Biochemist: The target is an archaeal lipoate-protein ligase, or possibly one domain of it, and the binder is a nanobody.

Target sequence: MKKEVTTKKAGGKLLRVKVDYTGDTINNVVLGGDFFMHPEEKIEELENSLKNTKVADVKKRVYEVVDGVVLYGVDADTIVESVLEAAK

Starting nanobody: QVQLQESGGGLVQAGGSLRLSCAASERTDSIFLMGWFRQGPGKEREFAAAIRWSDGITYYADSVKGRFTISRDNDKNTVYLQMNSLKPDDTAVYYCAAFVLVLDPDSGLHRQKAYWGQGTQVTVSS

Here is the predicted structure of the unmutated complex.
Amino acid sequence: MKKEVTTKKAGGKLLRVKVDYTGDTINNVVLGGDFFMHPEEKIEELENSLKNTKVADVKKRVYEVVDGVVLYGVDADTIVESVLEAAK
Amino acid sequence: QVQLQESGGGLVQAGGSLRLSCAASERTDSIFLMGWFRQGPGKEREFAAAIRWSDGITYYADSVKGRFTISRDNDKNTVYLQMNSLKPDDTAVYYCAAFVLVLDPDSGLHRQKAYWGQGTQVTVSS
Repeated sequence: MKKEVTTKKAGGKLLRVKVDYTGDTINNVVLGGDFFMHPEEKIEELENSLKNTKVADVKKRVYEVVDGVVLYGVDADTIVESVLEAAK
Repeated sequence: QVQLQESGGGLVQAGGSLRLSCAASERTDSIFLMGWFRQGPGKEREFAAAIRWSDGITYYADSVKGRFTISRDNDKNTVYLQMNSLKPDDTAVYYCAAFVLVLDPDSGLHRQKAYWGQGTQVTVSS
């Protein structure tokens, strides 16, 4: 299954998430939008950490990757919520 | 392609001030954020300050908050970093960065892409 979710929280920026999933397993995730993340390689690291990942593990993996990351316009919870919503 | 030109670095005594400038060569309609990063001796490059181009919202690293002020001149695609109450620990090469949204053709999503200046040395003596 492939789904795309667009999320904008009040006062935030757009987050776009594309998820390819099978049952409760996320096969691949792509993140986009006009939020800011630094170091910028963390975007790809986050996508890679979610490959072949159980839906139940998404929150843990997102928080592990973004620990210490400069993140503006979106927060870790919004990323988690958007990935889980796209995987429904 | 965005080209960035920094200026304003130099040697200053602790407690002093410097103002950095950075001009972008391209139109600002593709730039969504500009900012300043720094790399001290033996350290990794770290975020210092940024300004969001659409609405002027500013962001600061905790280490510079209250001492540094980022501002912009939209007409000139230019950002400034006013650095006050400088400390020896502020000694670093300061890099200007511009962040552009670029469409990734494989995913169909926009993602950030950074363009970096050459850097300007700031040295704060005791």

Where is the site?

Structural biologist: It centres on the target's stretch from Val30 to His38, flanked by Lys13, Arg16, Lys18, Val70, Tyr72 and a helix bearing Glu40, Ile43 and Glu47. All structures and binding outcomes here are computed, and none has been checked by experiment. Numbering runs sequentially along each chain, without an antibody scheme.

Biochemist: What happens if the binder changes Arg52 to Tyr in CDR2, plus His110 to Gly, Gln112 to Met and Ala114 to Val in CDR3?

Structural biologist: That is predicted to improve binding greatly, so this mutant becomes the parent, the design that further edits build on. Arg52 holds a positive charge near the target's Lys13. Tyr52 keeps that packing without the repulsion and hydrogen-bonds to the target backbone at Asp34 and Phe36. Gly110 preserves a backbone hydrogen bond with target Gly33. Met112 gives up glutamine's bond to the target's Met37 backbone but still lies against Met37, Glu40 and Ile43. Val114 rests on target Glu40, which alanine only grazes. No single edit can take the credit.

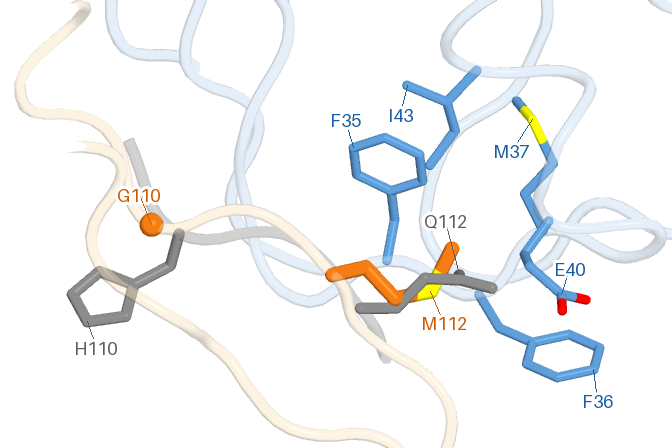
Gln112 to Met and His110 to Gly near target Phe36, Met37, Glu40 and Ile43, with old side chains gray, new ones orange and target residues blue. In every panel, a dashed line is a polar contact in that particular model; the text follows the consensus of the predictions, so the two can differ.

Biochemist: How about Phe32 to His in CDR1, with Leu101 to Ile, Ser107 to Gly and Arg111 to His in CDR3?

Structural biologist: Together they are predicted to be neutral, and the parent stays. His32 lets go of target Asp34, though Ile101 still touches it, and Gly107 loses target Lys18 and Val30. His111 trades a salt bridge with target Glu47 for a hydrogen bond. New salt bridges from binder Asp104 and Asp106 to target Arg16 may offset those losses.

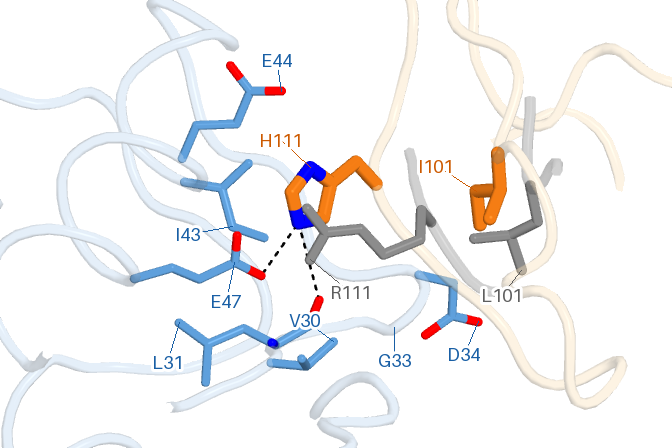
Arg111 to His and Leu101 to Ile, with target Leu31, Asp34, Ile43 and Glu47.

Biochemist: And Tyr52 to Arg and Tyr59 to Arg in CDR2, with Phe99 to Leu and Ser107 to Lys in CDR3?

Structural biologist: This set is predicted to be very harmful. No reliable complex emerges, so the new contacts are unknown. Removing rings that meet target Lys13, Tyr72 and Phe36 could be responsible, as could adding positive charge near target lysines.

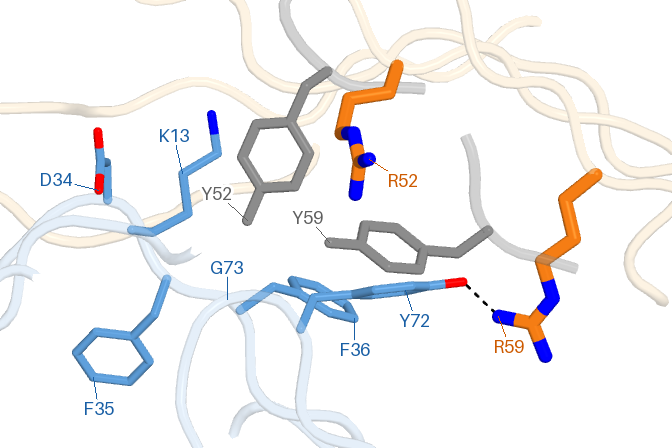
Tyr52 to Arg and Tyr59 to Arg, with target Lys13, Asp34, Phe36 and Tyr72.

Biochemist: What does Phe32 to Tyr do alone?

Structural biologist: It is predicted to impair binding severely. Either ring lies against target Asp34, and contacts shift modestly elsewhere, with binder Met112 leaving target Glu40. The added hydroxyl may be hard to accommodate, but the contacts don't explain so large a loss.

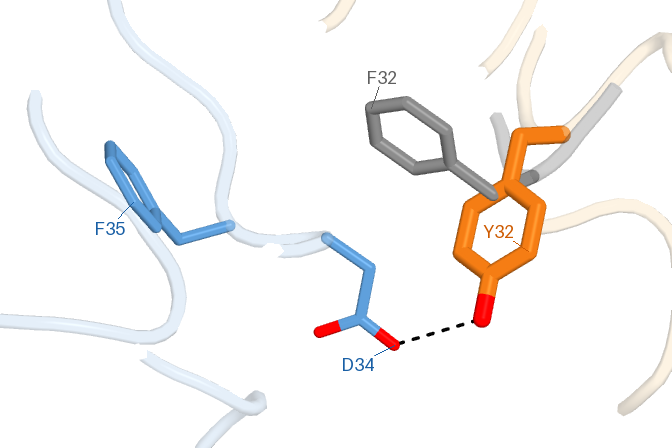
Phe32 to Tyr beside target Asp34 and Phe35.

Biochemist: And Arg111 to Lys?

Structural biologist: That is predicted to be harmless, with no gain to carry forward. Lysine loses contact with target Val30 but keeps the Glu47 salt bridge and the hydrogen bond to the Leu31 backbone, so either cation seems to serve.

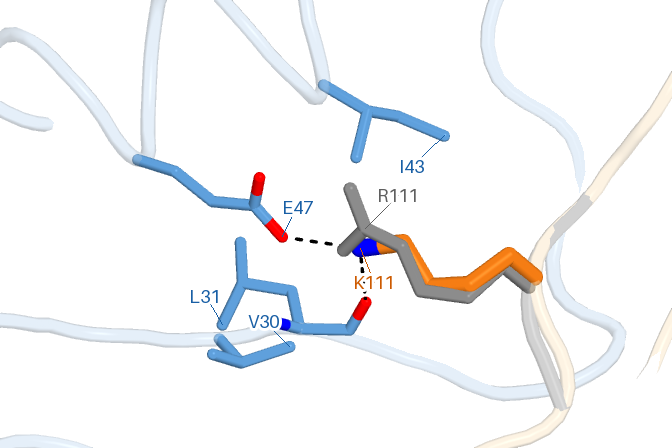
Arg111 to Lys among target Val30, Leu31, Ile43 and Glu47.

Biochemist: Suppose Arg111 to Lys comes with Tyr59 to Phe?

Structural biologist: The pair is predicted to be beneficial, and both edits enter the parent. Tyr59 touches only target Tyr72, whereas Phe59 also reaches Phe36. Binder Tyr52 and Ile57 gain contact with target Tyr72 as binder Phe47 loses it. Since the lysine alone makes little difference, removing the hydroxyl probably helps, perhaps by letting this aromatic cluster settle more closely.

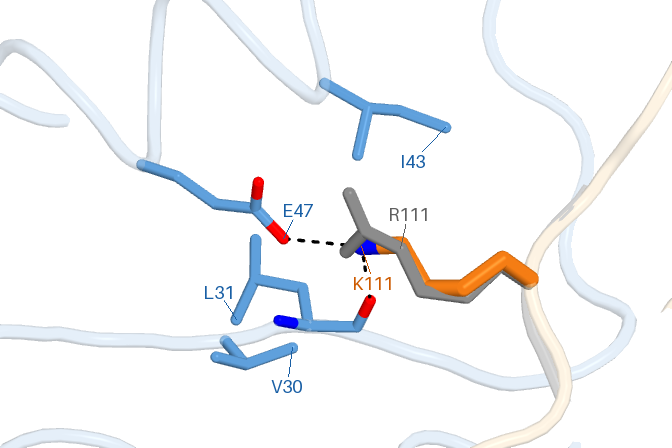
Arg111 to Lys in the double mutant, with target Val30, Leu31 and Glu47.

Biochemist: What about Leu109 to Phe with Val114 to Ile, both in CDR3?

Structural biologist: They are predicted to impair binding. Leu109 lies across target Arg16, Lys18, Val30 and Gly32. Phenylalanine spreads farther, to Glu4, Val17 and Leu31, but binder Gly110 loses its backbone bond to target Gly33. The ring may displace the loop, although Ile114, still against target Glu40, could share the blame.

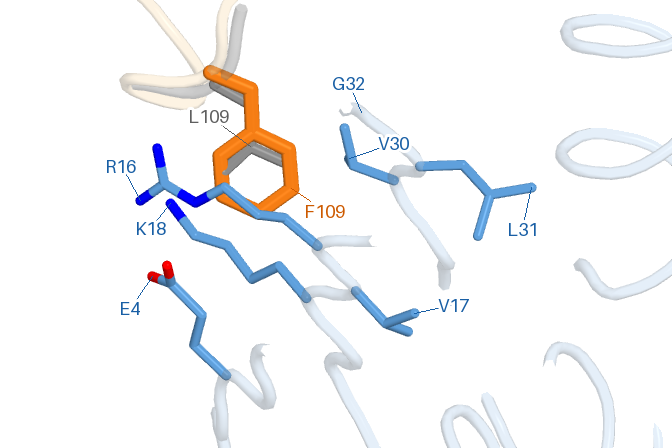
Leu109 to Phe against target Glu4, Arg16, Lys18, Val30 and Gly32.

Biochemist: How does Phe59 to Ile fare?

Structural biologist: It is predicted to be deleterious. Isoleucine still reaches target Phe36 and Tyr72, while binder Met112 loses target Ile43. A flat ring probably fits those aromatic neighbours better than a branched chain does.

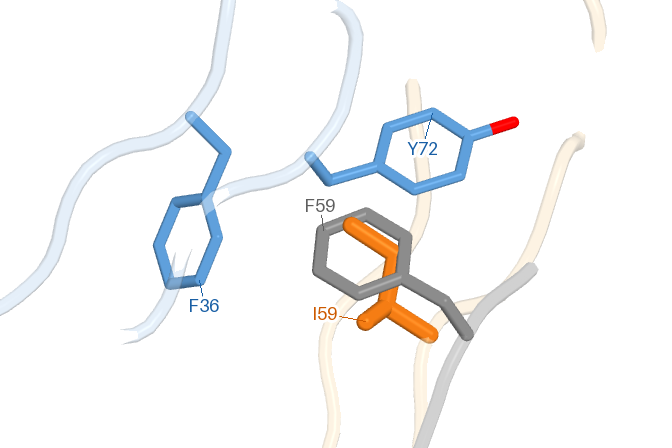
Phe59 to Ile beside target Phe36 and Tyr72.

Biochemist: And Asp55 to Thr, in CDR2?

Structural biologist: This edit is predicted to be harmful. Asp55 forms a salt bridge with target Lys13, which the uncharged threonine hardly reaches. Losing that charge pair is the likely cost.

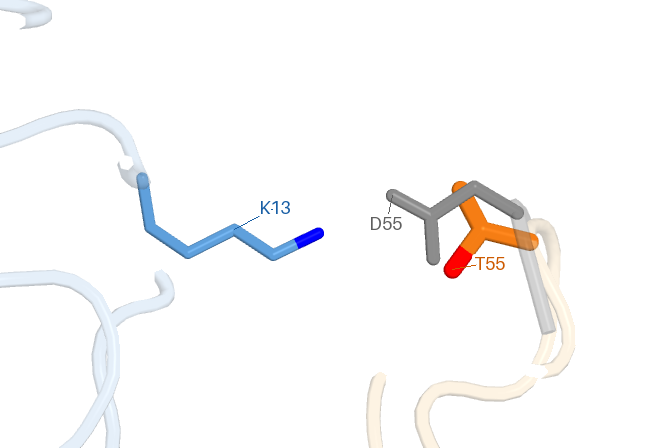
Asp55 to Thr near target Lys13.

Biochemist: What of Phe59 to His with Leu109 to Pro?

Structural biologist: That mutant is predicted to impair binding sharply. His59 keeps target Tyr72 but loses Phe36, and binder Tyr52 and Ile57 come off Tyr72. Pro109 retains target Arg16 and Lys18 but loses Val30 and Gly32. Both patches lose hydrophobic packing, so either edit could be responsible.

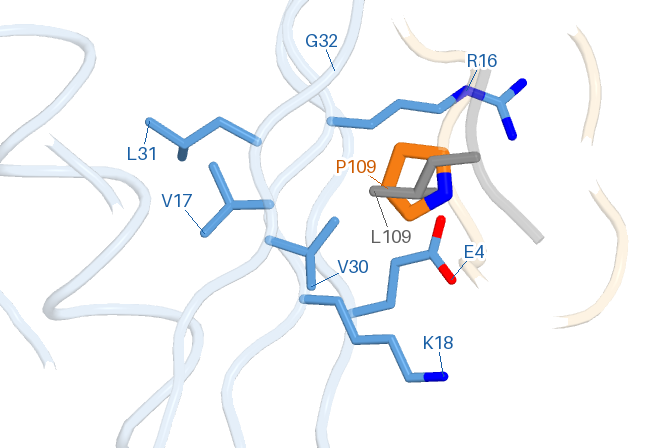
Leu109 to Pro, with target Arg16, Lys18, Val30 and Gly32.

Biochemist: What follows from Tyr52 to Leu?

Structural biologist: It is predicted to be highly deleterious, leaving no trustworthy bound arrangement. Tyr52 touches target Lys13 and Tyr72 while bonding to the Asp34 and Phe36 backbone. Leucine has neither the ring nor the hydroxyl, suggesting that hydrophobicity alone is insufficient here.

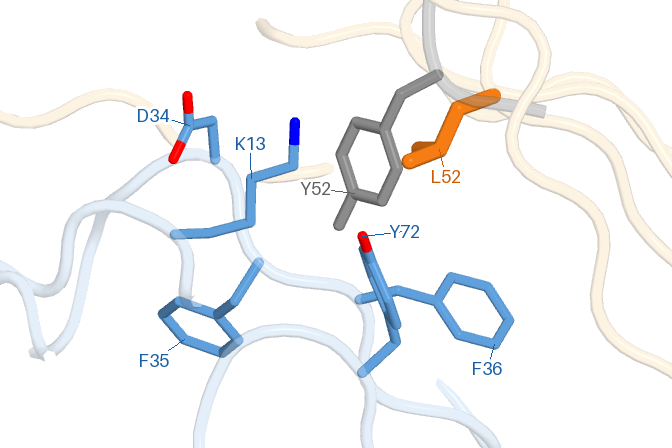
Tyr52 to Leu, with target Lys13, Asp34, Phe36 and Tyr72.

Biochemist: And Ser107 to Thr with Val114 to Ile?

Structural biologist: The combination is predicted to be harmful. Thr107 keeps serine's backbone hydrogen bond to target Lys18 and its contact with Val30, and Ile114 stays on target Glu40. Binder Met112 loses target Ile43, so extra bulk may nudge CDR3, but the edits can't be separated.

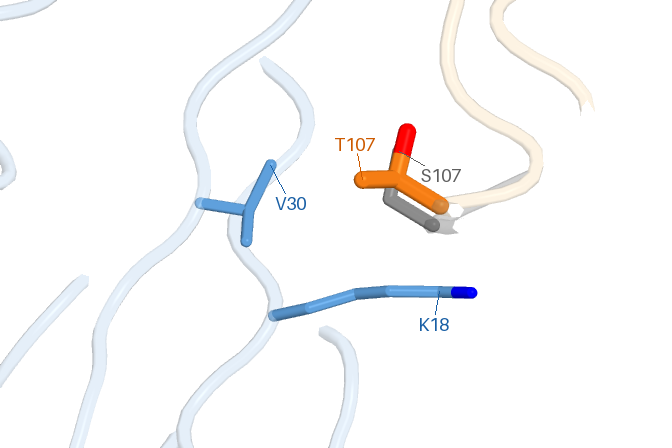
Ser107 to Thr beside target Lys18 and Val30.

Biochemist: How about Val114 to Gln?

Structural biologist: It is predicted to impair binding greatly. Glutamine still lies against target Glu40 and even adds a hydrogen bond to it, while binder Met112 loses target Ile43. That bond may not repay the cost of dehydrating and fixing a long polar side chain.

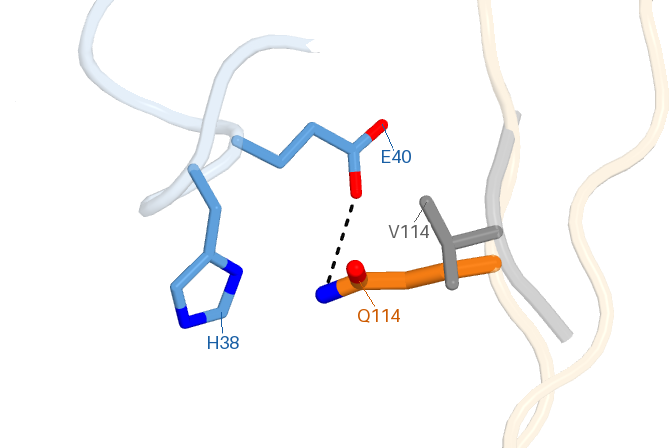
Val114 to Gln near target His38 and Glu40.

Biochemist: And Phe99 to Tyr?

Structural biologist: That edit is predicted to be helpful, and it joins the parent. The ring stays against target Phe36, and binder Met112 gains contact with target Phe35. No hydrogen bond from the new hydroxyl to the target appears, so the contacts explain the gain only partly.

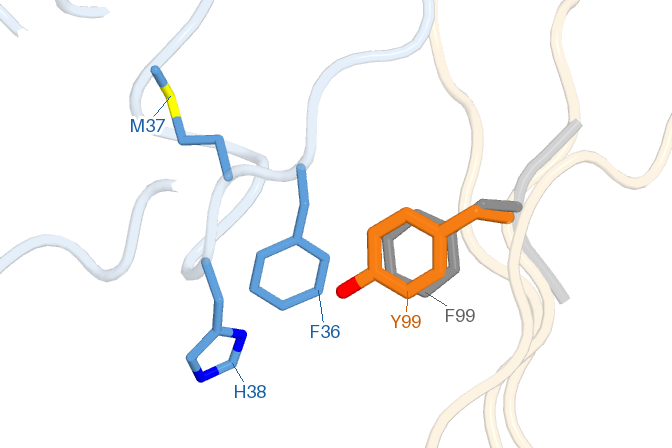
Phe99 to Tyr beside target Phe36, Met37 and His38.

Biochemist: What happens with Phe32 to Tyr and Asp55 to His together?

Structural biologist: They are predicted to be strongly deleterious. Tyr32 remains on target Asp34, while His55 replaces the salt bridge to target Lys13 with a hydrogen bond. Binder Ile57 and Met112 lose target Tyr72 and Phe35, respectively. Tyr32 is very costly by itself in an earlier parent, so histidine's share is uncertain.

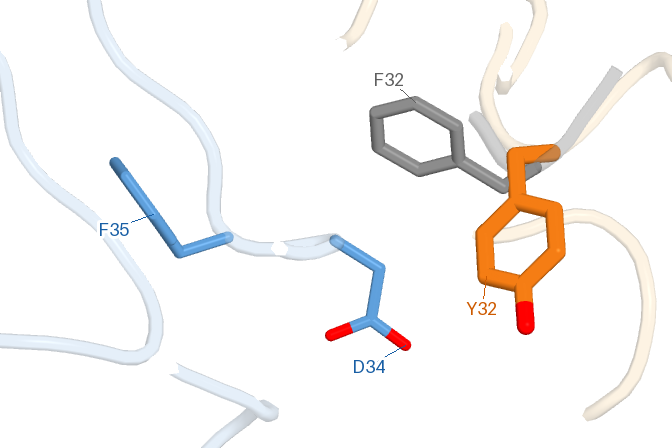
Phe32 to Tyr in the double mutant, with target Asp34 and Phe35.

Biochemist: And Phe59 to Tyr with Ser107 to Thr?

Structural biologist: This pair is predicted to impair binding. Thr107 keeps serine's contacts, but Tyr59 loses target Phe36, and binder Tyr52 and Ile57 leave target Tyr72. That reverses the rearrangement seen with Phe59 and points to the hydroxyl, though threonine may contribute.

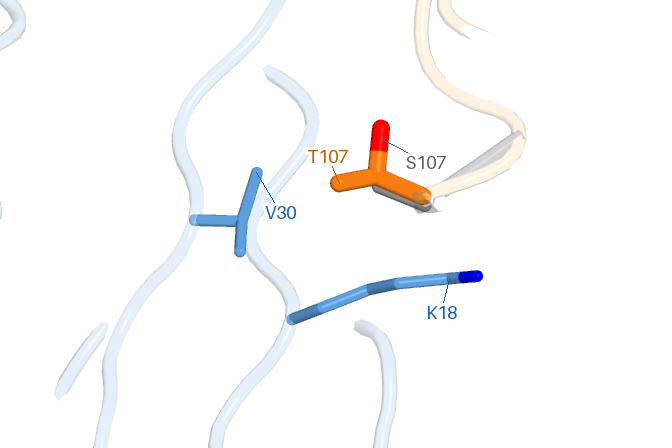
Ser107 to Thr, with target Lys18 and Val30.

Biochemist: What if Ser107 to Thr accompanies Tyr99 to Asn?

Structural biologist: The mutant is predicted to be very harmful. Thr107 again preserves its contacts, whereas the small, polar Asn99 scarcely meets target Phe36. Lost aromatic packing is the likelier cause, although neither edit is isolated.

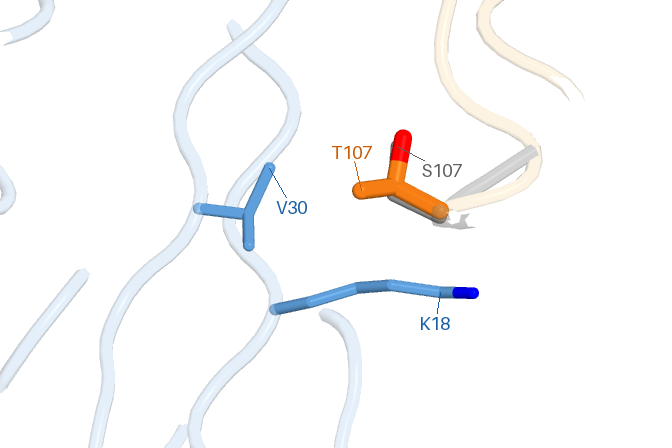
Ser107 to Thr next to target Lys18 and Val30.

Biochemist: How do Tyr52 to Met and Asp55 to Asn fare?

Structural biologist: They are predicted to impair binding severely, and the nanobody can't be placed with confidence. Methionine lacks tyrosine's hydroxyl for bonding to the target backbone, and asparagine lacks the charge that pairs with target Lys13. CDR2 plausibly loses both anchors.

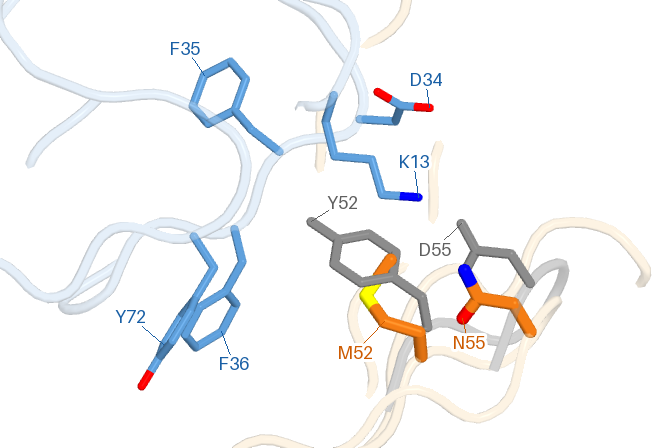
Tyr52 to Met and Asp55 to Asn, with target Lys13, Asp34, Phe36 and Tyr72.

Biochemist: And Val114 to Ala?

Structural biologist: The reversion is predicted to be deleterious. Alanine exchanges valine's packing against target Glu40 for a backbone hydrogen bond, and binder Met112 shifts from target Phe35 toward Met37 and Glu40. Taken with glutamine and, less clearly, isoleucine, this suggests a space suited to a nonpolar group of valine's size.

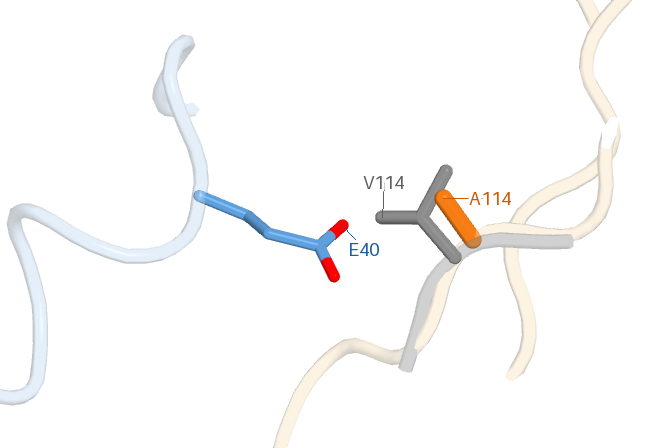
Val114 to Ala beside target Glu40.

Biochemist: Which design comes out best overall?

Structural biologist: The current parent, whose predicted binding is far better than the starting nanobody's and whose interface is modelled with confidence. It carries Arg52 to Tyr, Tyr59 to Phe, Phe99 to Tyr, His110 to Gly, Arg111 to Lys, Gln112 to Met and Ala114 to Val.

Its sequence: QVQLQESGGGLVQAGGSLRLSCAASERTDSIFLMGWFRQGPGKEREFAAAIYWSDGITFYADSVKGRFTISRDNDKNTVYLQMNSLKPDDTAVYYCAAYVLVLDPDSGLGKMKVYWGQGTQVTVSS

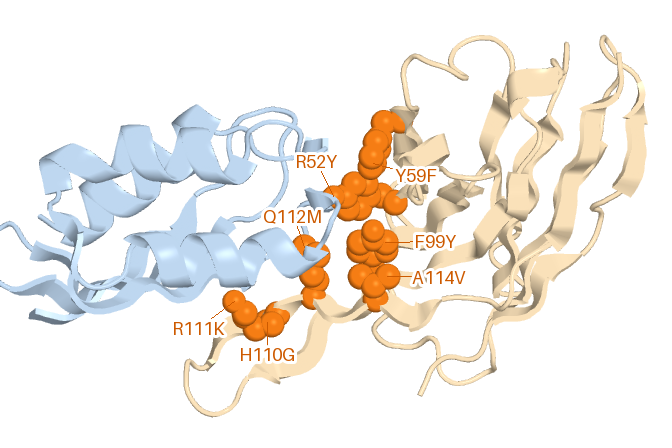
The whole final complex, with the target pale blue, the binder pale orange and side chains that differ from the start as orange spheres.

Biochemist: So what does this target want from a binder?

Structural biologist: The predictions favor a largely aromatic surface around the target's Phe36 and Tyr72. The binder supplies Phe59 and Tyr99, supported by Leu33, Ile57 and the framework's Phe37 and Phe47. At binder position 52 they favor tyrosine, which both packs and bonds to the target backbone, and at 55 a negative charge facing target Lys13.

Along CDR3, they favor keeping the small Ser107 and the aliphatic Leu109, with Gly110 bonded to the backbone of target Gly33. Facing the target's helix, either lysine or arginine at binder position 111 pairs with Glu47, binder Met112 covers Ile43, and a compact valine at 114 rests on Glu40.

They argue against losing the rings at binder positions 52, 59 and 99, neutralizing 55, or enlarging 114, and more tentatively against extra bulk at 107 and 109. A hydroxyl has to be judged by position: it is favored at 99, but disfavored at 32 and probably at 59. An added contact or hydrogen bond does not by itself mean better predicted binding, especially when a neighbouring interaction is lost.